Designing a nanobody against a Pol polyprotein sequence

The target is the retrovirus-related Pol polyprotein from transposon TNT 1-94, from Homburgvirus. The sequence used here may represent just one domain.

Target sequence: MQENNLSLVVRKLHDDIEDLETRILGLTGIVEEDTIQELLELLAPVYEAEIFIRGYAAKDLDNHVK

Starting nanobody (VHH): EVQLVESGGGLVQPGGSLTLSCAASGFLSDNSVDAWYRQAPGKKRELVAFIRHGGRTDYMDSVKGRFTISRDNAKNSVYLQMNSLRAEDTAVYYCAALNRGLGRLSWGQGTLVTVSS

The site spans two helical stretches of the target, His14 to Gly26 and Glu33 to Glu50, plus Thr28 and Glu32 in the loop between them. All the structures and outcomes described here are predicted by a model, and none is measured in an experiment.

Each step applies script-chosen mutations to the best design so far. Mutated residues always belong to the nanobody, whose binding loops are CDR1, CDR2 and CDR3, and the residues they touch belong to the target. Numbering is sequential along each chain.

Step 1. Problem: Phe50 in CDR2 rests on target Thr22, while in CDR3 Leu98 touches Glu21 and Leu40, and Leu105 touches Leu25 and Leu40. What happens with Phe50 to Tyr, Leu98 to Phe and Leu105 to Ile? Solution: The variant is predicted to bind worse and is dropped. No reliable pose emerges, so a poorer fit around Leu40 is only a guess.

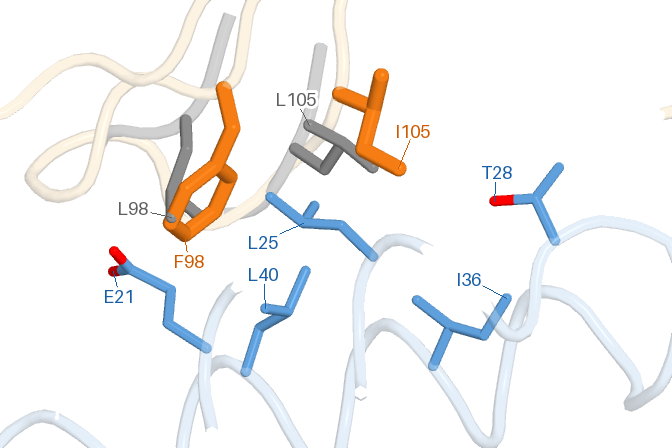
Leu105 to Ile and Leu98 to Phe, with old side chains gray, new ones orange, and target residues including Glu21, Leu25 and Leu40 blue. These views use one predicted model apiece and draw its polar contacts as dashes; the text follows the consensus of the predictions, so the two can differ.

Step 2. Problem: In CDR2, Arg52 forms salt bridges with target Glu18 and Glu21 and a hydrogen bond with Thr22, and Arg56 also pairs with Glu18. Leu102 in CDR3 grazes Glu41. How do Arg52 to Gln, Arg56 to Glu and Leu102 to Tyr fare? Solution: They are expected to hurt badly. The complex is uncertain, but removing positive charges and adding a negative one plausibly suits this acidic helix poorly.

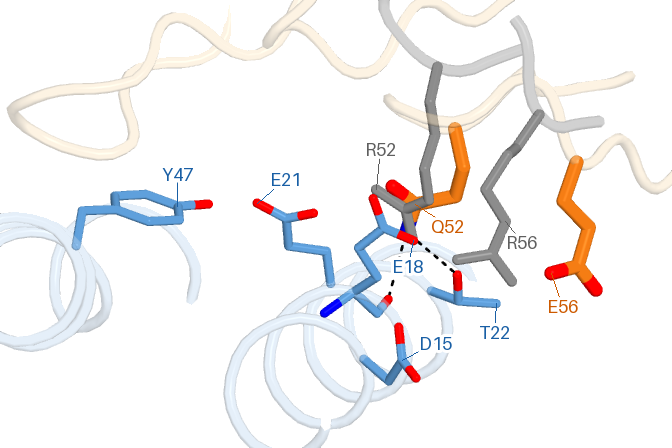
Arg52 to Gln and Arg56 to Glu near target Asp15, Glu18, Glu21 and Thr22.

Step 3. Problem: Phe50 lies against target Thr22, His53 in CDR2 has no lasting partner, and the backbone of Gly103 in CDR3 hydrogen-bonds to Gln37. What about Phe50 to Tyr, His53 to Ser and Gly103 to Ala? Solution: This design is predicted to bind better, and all three mutations carry forward. Tyr50 stays on Thr22, Ser53 hydrogen-bonds to His14 and Glu18, and Ala103 adds packing against Ala44 and Tyr47. Binder Arg52 gains a salt bridge to Asp19, though some framework contacts disappear. Both the new polar bonds and the added methyl group may contribute.

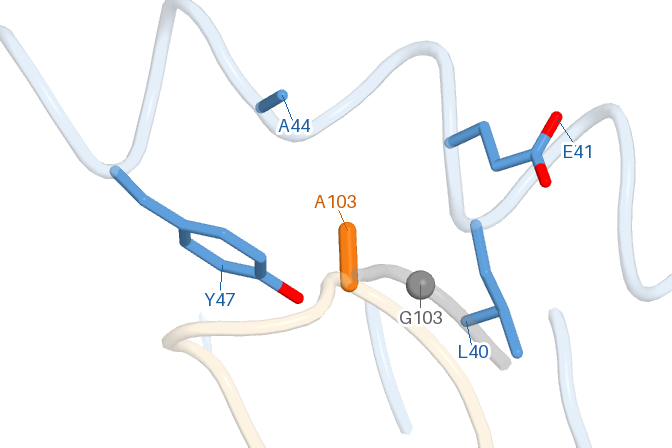
Gly103 to Ala beside target Leu40, Glu41, Ala44 and Tyr47.

Step 4. Problem: Neither Leu28 nor Asn31, both in CDR1, touches the target consistently. What follows from Leu28 to Thr and Asn31 to Asp? Solution: Predicted binding is far worse, and the pair is discarded. The model cannot place the nanobody confidently, and the earlier contacts do not explain why.

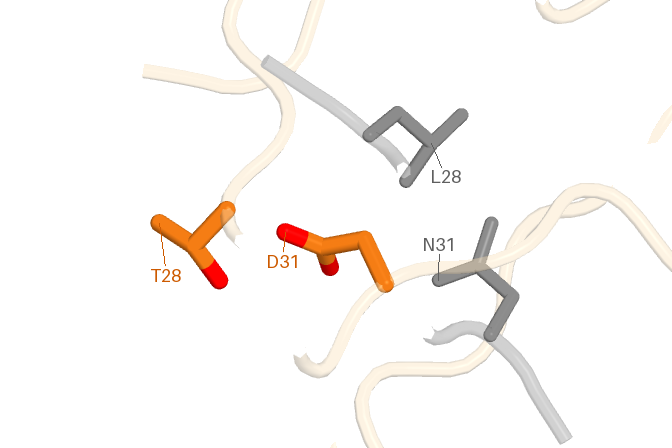
Asn31 to Asp and Leu28 to Thr, overlaid on the earlier design's pose.

Step 5. Problem: Ser29 and Asn31 in CDR1 lack steady partners, while Leu98 sits against target Glu21 and Leu40. What do Ser29 to Val, Asn31 to Asp and Leu98 to Val do? Solution: Together they are expected to help, giving a new best design so far. Asp31 hydrogen-bonds to His14, Val98 keeps only the Glu21 contact, and Val29 remains unengaged. Binder Arg100 now also leans on Ile17. No mutation can take sole credit, but Asp31's presence here suggests that Thr28 is the trouble in step 4.

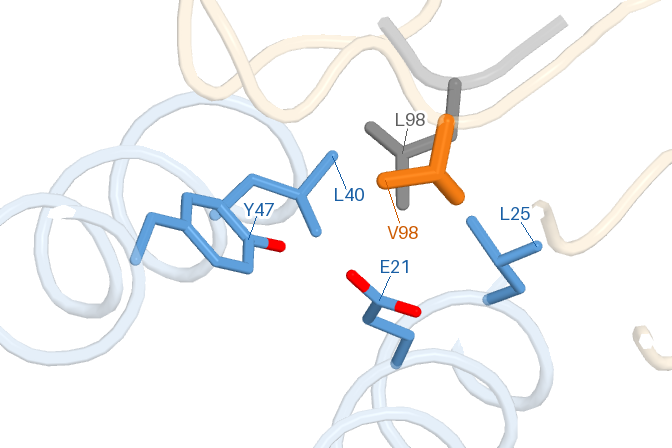
Leu98 to Val with target Glu21, Leu25, Leu40 and Tyr47.

Step 6. Problem: In CDR3, Gly101 has no regular contact, while Ala103 touches target Ala44 and Tyr47 and bonds to Gln37 through its backbone. What comes of Gly101 to Pro and Ala103 to Val? Solution: The pair is expected to hurt greatly. Pro101 meets Tyr47, and Val103 reaches Glu21, Leu40, Leu43 and Ala44 but loses the Gln37 bond. Rigid proline and branched valine may force an awkward loop shape despite the added contacts.

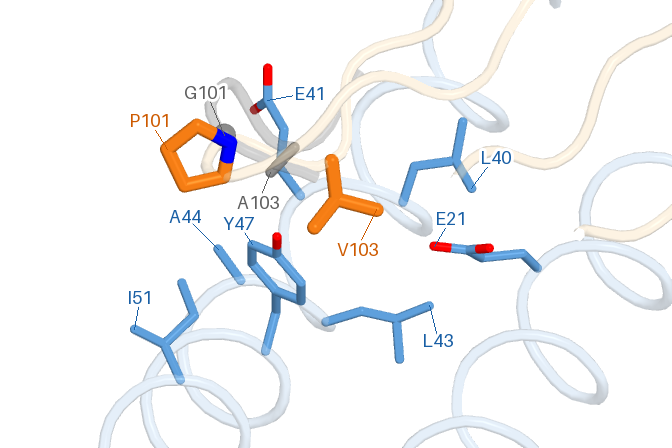
Ala103 to Val and Gly101 to Pro near target Leu40, Leu43, Ala44 and Tyr47.

Step 7. Problem: Ser32 in CDR1 brushes target Glu18, and Asp30 and Gly101 have no steady partners. How does the design respond to Asp30 to Ser, Ser32 to Tyr and Gly101 to Glu? Solution: Predicted binding is about the same, so none is kept. Binder Asp31 gains a backbone hydrogen bond to His14, but Tyr32 still only skims Glu18, and the other two stay unengaged.

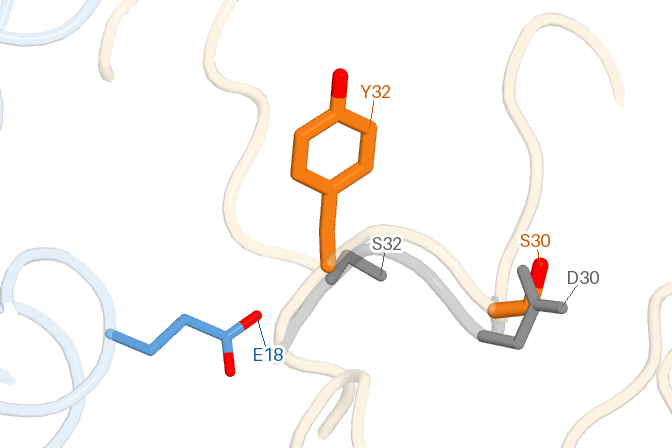
Ser32 to Tyr and Asp30 to Ser with target Glu18.

Step 8. Problem: What do Asp30 to Ser and Gly101 to Glu, both at positions without steady contacts, do by themselves? Solution: The prediction is essentially unchanged, and the step 5 design stays. Neither new residue finds a partner. Comparison with step 7 suggests that Tyr32 is roughly neutral too.

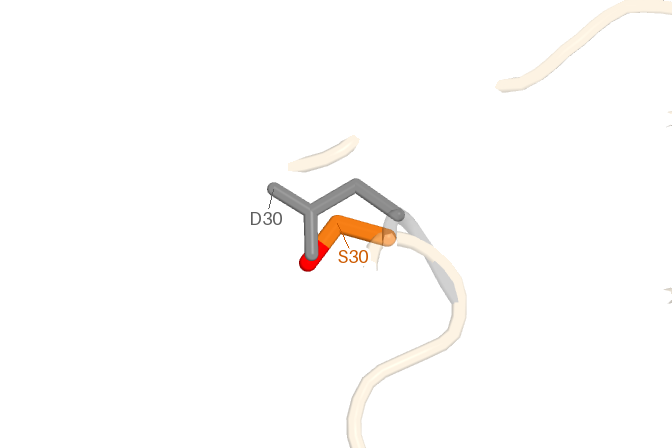
A close-up of Asp30 to Ser.

Step 9. Problem: Tyr50 covers target Thr22, Arg104 in CDR3 lightly touches Gln37 and Leu40, and Leu105 rests on Leu25. What is the effect of Tyr50 to Ala, Arg104 to Lys and Leu105 to Gly? Solution: The variant is predicted to bind far worse, with no dependable pose. Lysine preserves the charge, so stripping away the aromatic ring and the leucine's hydrophobic packing seems the likelier cause.

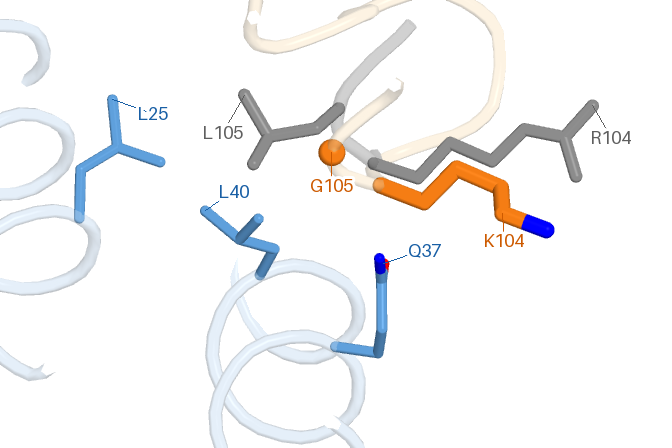
Leu105 to Gly and Arg104 to Lys beside target Leu25, Gln37 and Leu40.

Step 10. Problem: Asp31 bonds to target His14, Val33 in CDR1 touches Glu18 and Thr22, and Arg52 forms salt bridges with Asp15, Glu18 and Asp19. Where do Asp31 to Ser, Val33 to Glu and Arg52 to Gln lead? Solution: They are expected to hurt severely. Ser31 loses His14, Glu33 sits near the like charges of Glu18 and Glu21, and Gln52 makes hydrogen bonds but no salt bridges. Added repulsion and lost attraction probably compound each other.

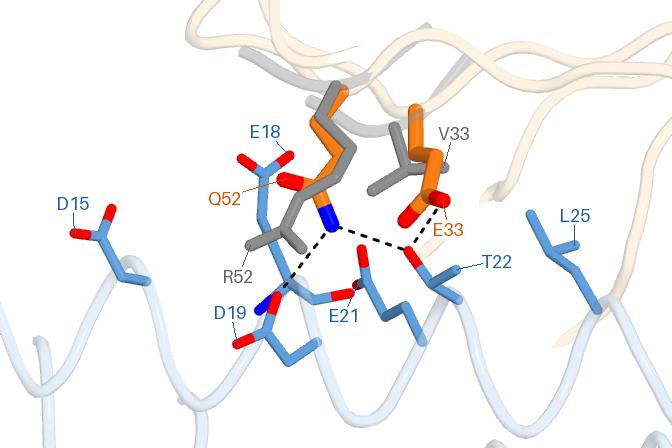
Arg52 to Gln and Val33 to Glu facing target Asp15, Glu18, Asp19 and Glu21.

Step 11. Problem: Arg100 in CDR3 pairs with target Glu21 and Glu50, hydrogen-bonds to His14, and lies along Ile17 and Tyr47. Tyr50 touches Thr22, and Leu105 touches Leu25. What about Tyr50 to Ser, Arg100 to Glu and Leu105 to Gln? Solution: Much worse binding is predicted. No clear arrangement emerges, but reversing a charge between two glutamates is probably costly, as is replacing packing residues with more polar ones.

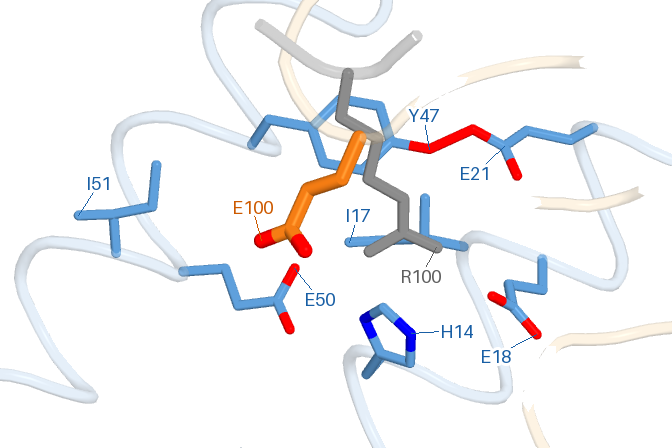
Arg100 to Glu among target His14, Ile17, Glu21, Tyr47 and Glu50.

Step 12. Problem: Asp31 hydrogen-bonds to target His14, Ser32 grazes Glu18, and Tyr50 leans on Thr22. How do Asp31 to Tyr, Ser32 to Asp and Tyr50 to His fare? Solution: This combination is predicted to bind far worse, and its placement is unresolved. Possible causes include a lost His14 bond, a new acid near Glu18 and poorer packing at Thr22.

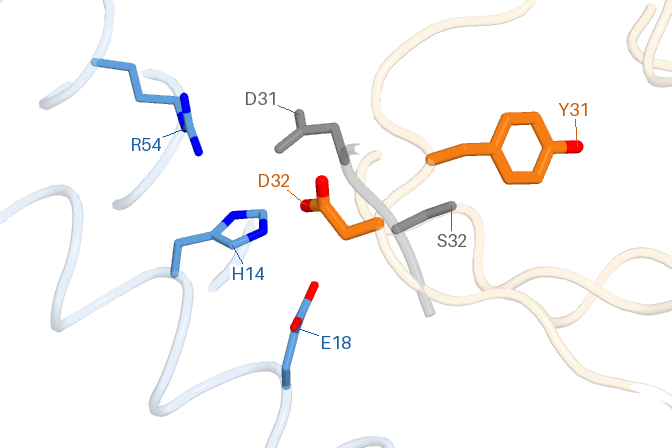
Asp31 to Tyr and Ser32 to Asp, overlaid on the earlier pose, with target His14, Glu18 and Arg54.

Step 13. Problem: With Asp31 bonded to target His14 and Ser32 just reaching Glu18, what do Asp31 to Leu and Ser32 to Phe change? Solution: They are expected to hurt. Leu31 only brushes His14 and Glu18, and Phe32 stays at the fringe. Since an aromatic ring at position 32 is tolerated in step 7, the lost hydrogen bond is the likelier explanation.

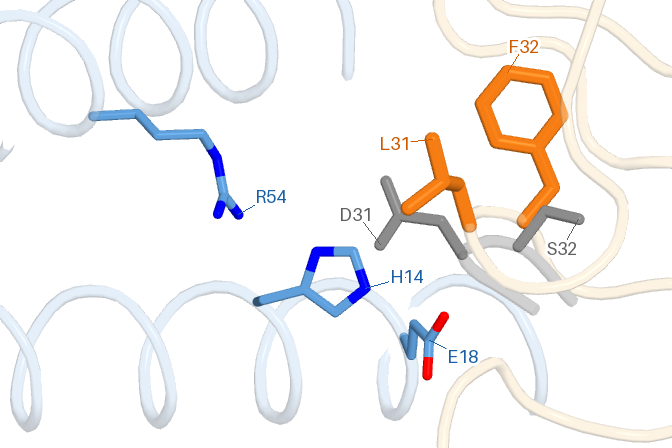
Asp31 to Leu and Ser32 to Phe near target His14, Glu18 and Arg54.

Step 14. Problem: Val33 fits against target Glu18 and Thr22, while Arg104 skims Gln37 and Leu40. What happens with Val33 to Leu and Arg104 to Ile? Solution: The model predicts worse binding. Leu33 touches Glu21, Thr22 and Leu25, Ile104 remains peripheral, and binder Arg100 loses a His14 hydrogen bond and its Ile17 contact. The longer leucine may nudge the interface out of register, though losing a positive charge could also matter.

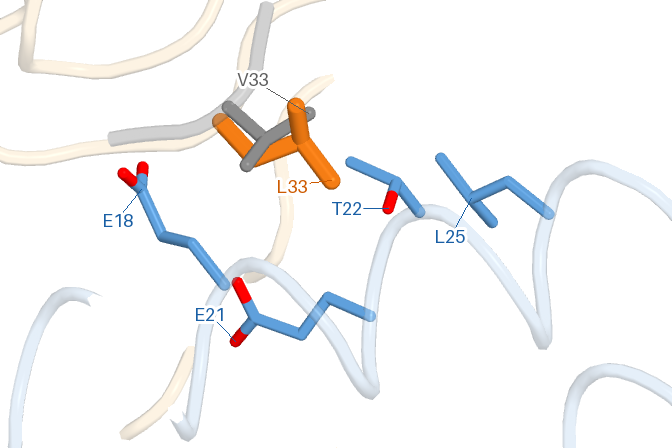
Val33 to Leu against target Glu18, Glu21, Thr22 and Leu25.

Step 15. Problem: Ser53 bonds to target His14 and Glu18, Arg100 bridges Glu21 and Glu50, and Ala103 nestles against Ala44 and Tyr47. What follows from Ser53 to Tyr, Arg100 to Val and Ala103 to Leu? Solution: The set is expected to hurt a great deal and yields no trustworthy pose. Valine cannot form salt bridges, and the two larger side chains may crowd the helices.

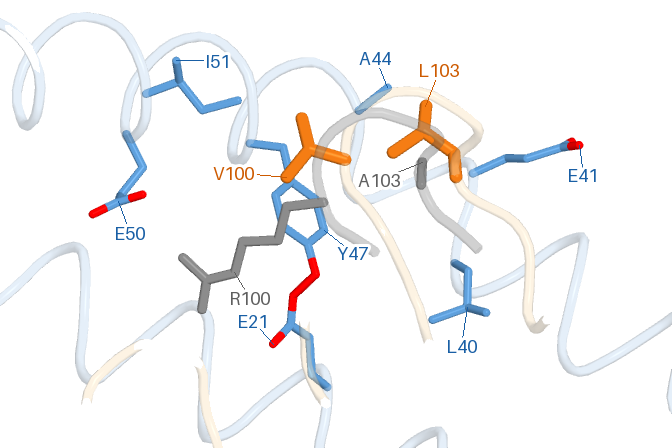
Ala103 to Leu and Arg100 to Val near target Glu21, Ala44, Tyr47 and Glu50.

Step 16. Problem: Asp31 and Arg100 both bond to target His14, Arg100 also pairs with Glu21 and Glu50, and Val33 touches Glu18 and Thr22. What comes of Asp31 to Ser, Val33 to Asn and Arg100 to Pro? Solution: Binding is predicted to be far worse. The geometry is uncertain, but proline removes the charge and may distort CDR3, and the CDR1 mutations could add to the cost.

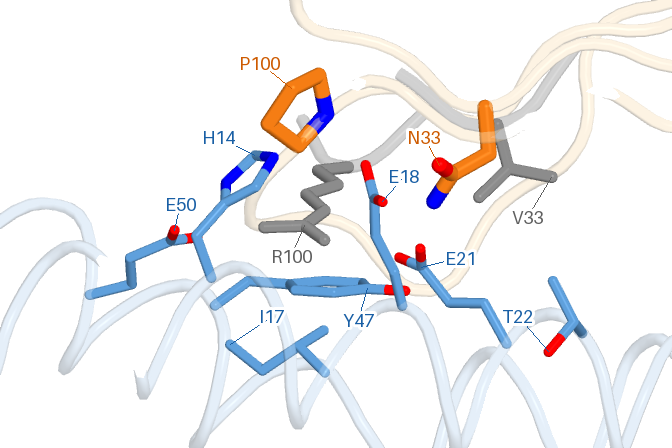
Arg100 to Pro and Val33 to Asn, overlaid on the earlier pose, with target His14, Glu21, Thr22 and Glu50.

Step 17. Problem: Arg52 pairs with target Asp15, Glu18 and Asp19, Val98 touches Glu21, and Arg100 pairs with Glu21 and Glu50. How do Arg52 to Asn, Val98 to Tyr and Arg100 to Met perform? Solution: They are expected to hurt heavily, and the model settles on no convincing complex. Neutralizing both arginines is a likely reason, although tyrosine's bulk may contribute.

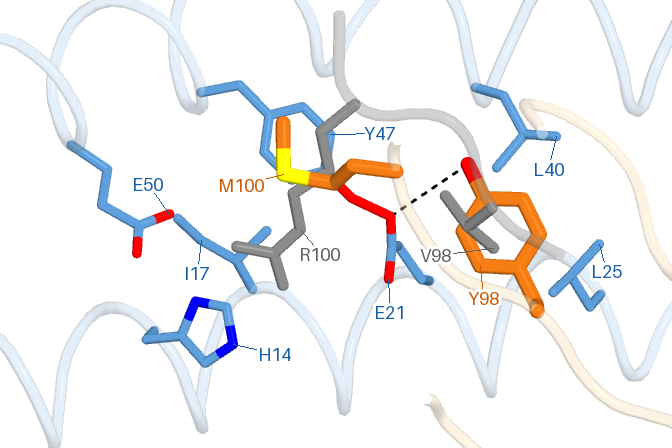
Arg100 to Met and Val98 to Tyr beside target Glu21, Leu40, Tyr47 and Glu50.

Step 18. Problem: Asp34 in CDR1 and Asp58 in CDR2 make no consistent target contact. What is the effect of Asp34 to Thr and Asp58 to Asn? Solution: The variant is predicted to bind better, and both mutations are kept. Neither new residue engages the target. Binder Asp31 gains a backbone bond to His14, but that also appears in the neutral step 7, so contacts do not explain the gain. Removing two negative charges may ease longer-range repulsion from the acidic target.

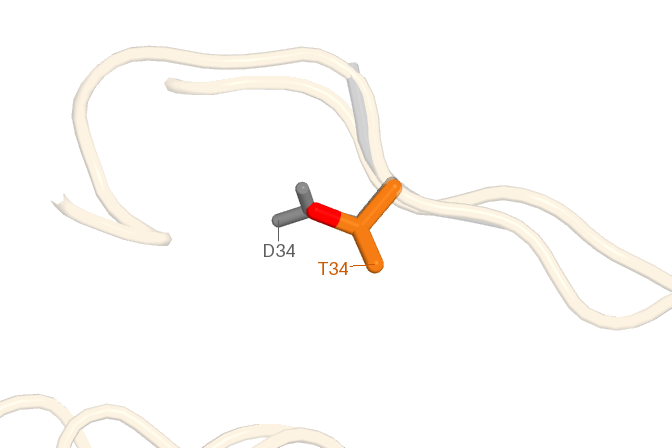
A close-up of Asp34 to Thr.

The step 18 design is the best overall, combining the mutations from steps 3, 5 and 18. It is predicted to bind far better than the start, with moderate confidence in its modelled interface.

Final sequence: EVQLVESGGGLVQPGGSLTLSCAASGFLVDDSVTAWYRQAPGKKRELVAYIRSGGRTNYMDSVKGRFTISRDNAKNSVYLQMNSLRAEDTAVYYCAAVNRGLARLSWGQGTLVTVSS

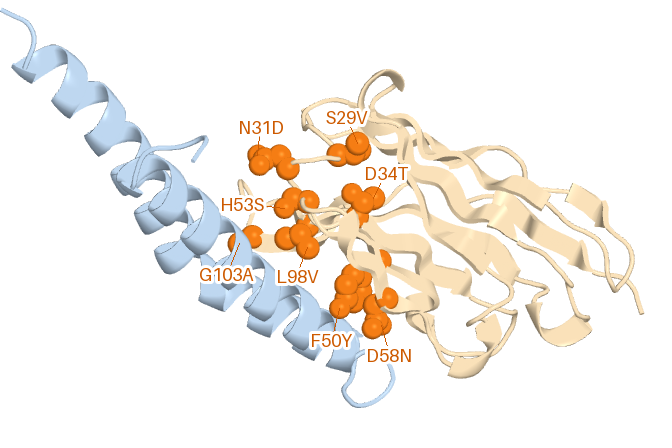
The final complex, with the target pale blue, the nanobody pale orange, and side chains that differ from the start as orange spheres.

So what does this target want? The predictions favor positive charge facing its acids: binder Arg52 at Asp15, Glu18 and Asp19, and binder Arg100 between Glu21 and Glu50. In the binder's framework, Lys44 and Arg45 extend the pattern to target Glu32 and Glu33. Small hydrogen-bonding residues suit the region around target His14 and Glu18, which binder Asp31 and Ser53 meet.

For packing, the predictions favor compact binder side chains at Val33, Val98 and Ala103, an aromatic Tyr50 over target Thr22, and hydrophobic Leu105 on target Leu25. The binder's unmutated Tyr37 and Leu47 cover target Thr28.

Because mutations always come in groups here, these preferences are inferences. Within that limit, the predictions argue against replacing Arg52 or Arg100, pointing acids at target Glu18 and Glu21, enlarging the compact residues, shrinking Tyr50 and Leu105, or putting proline into CDR3.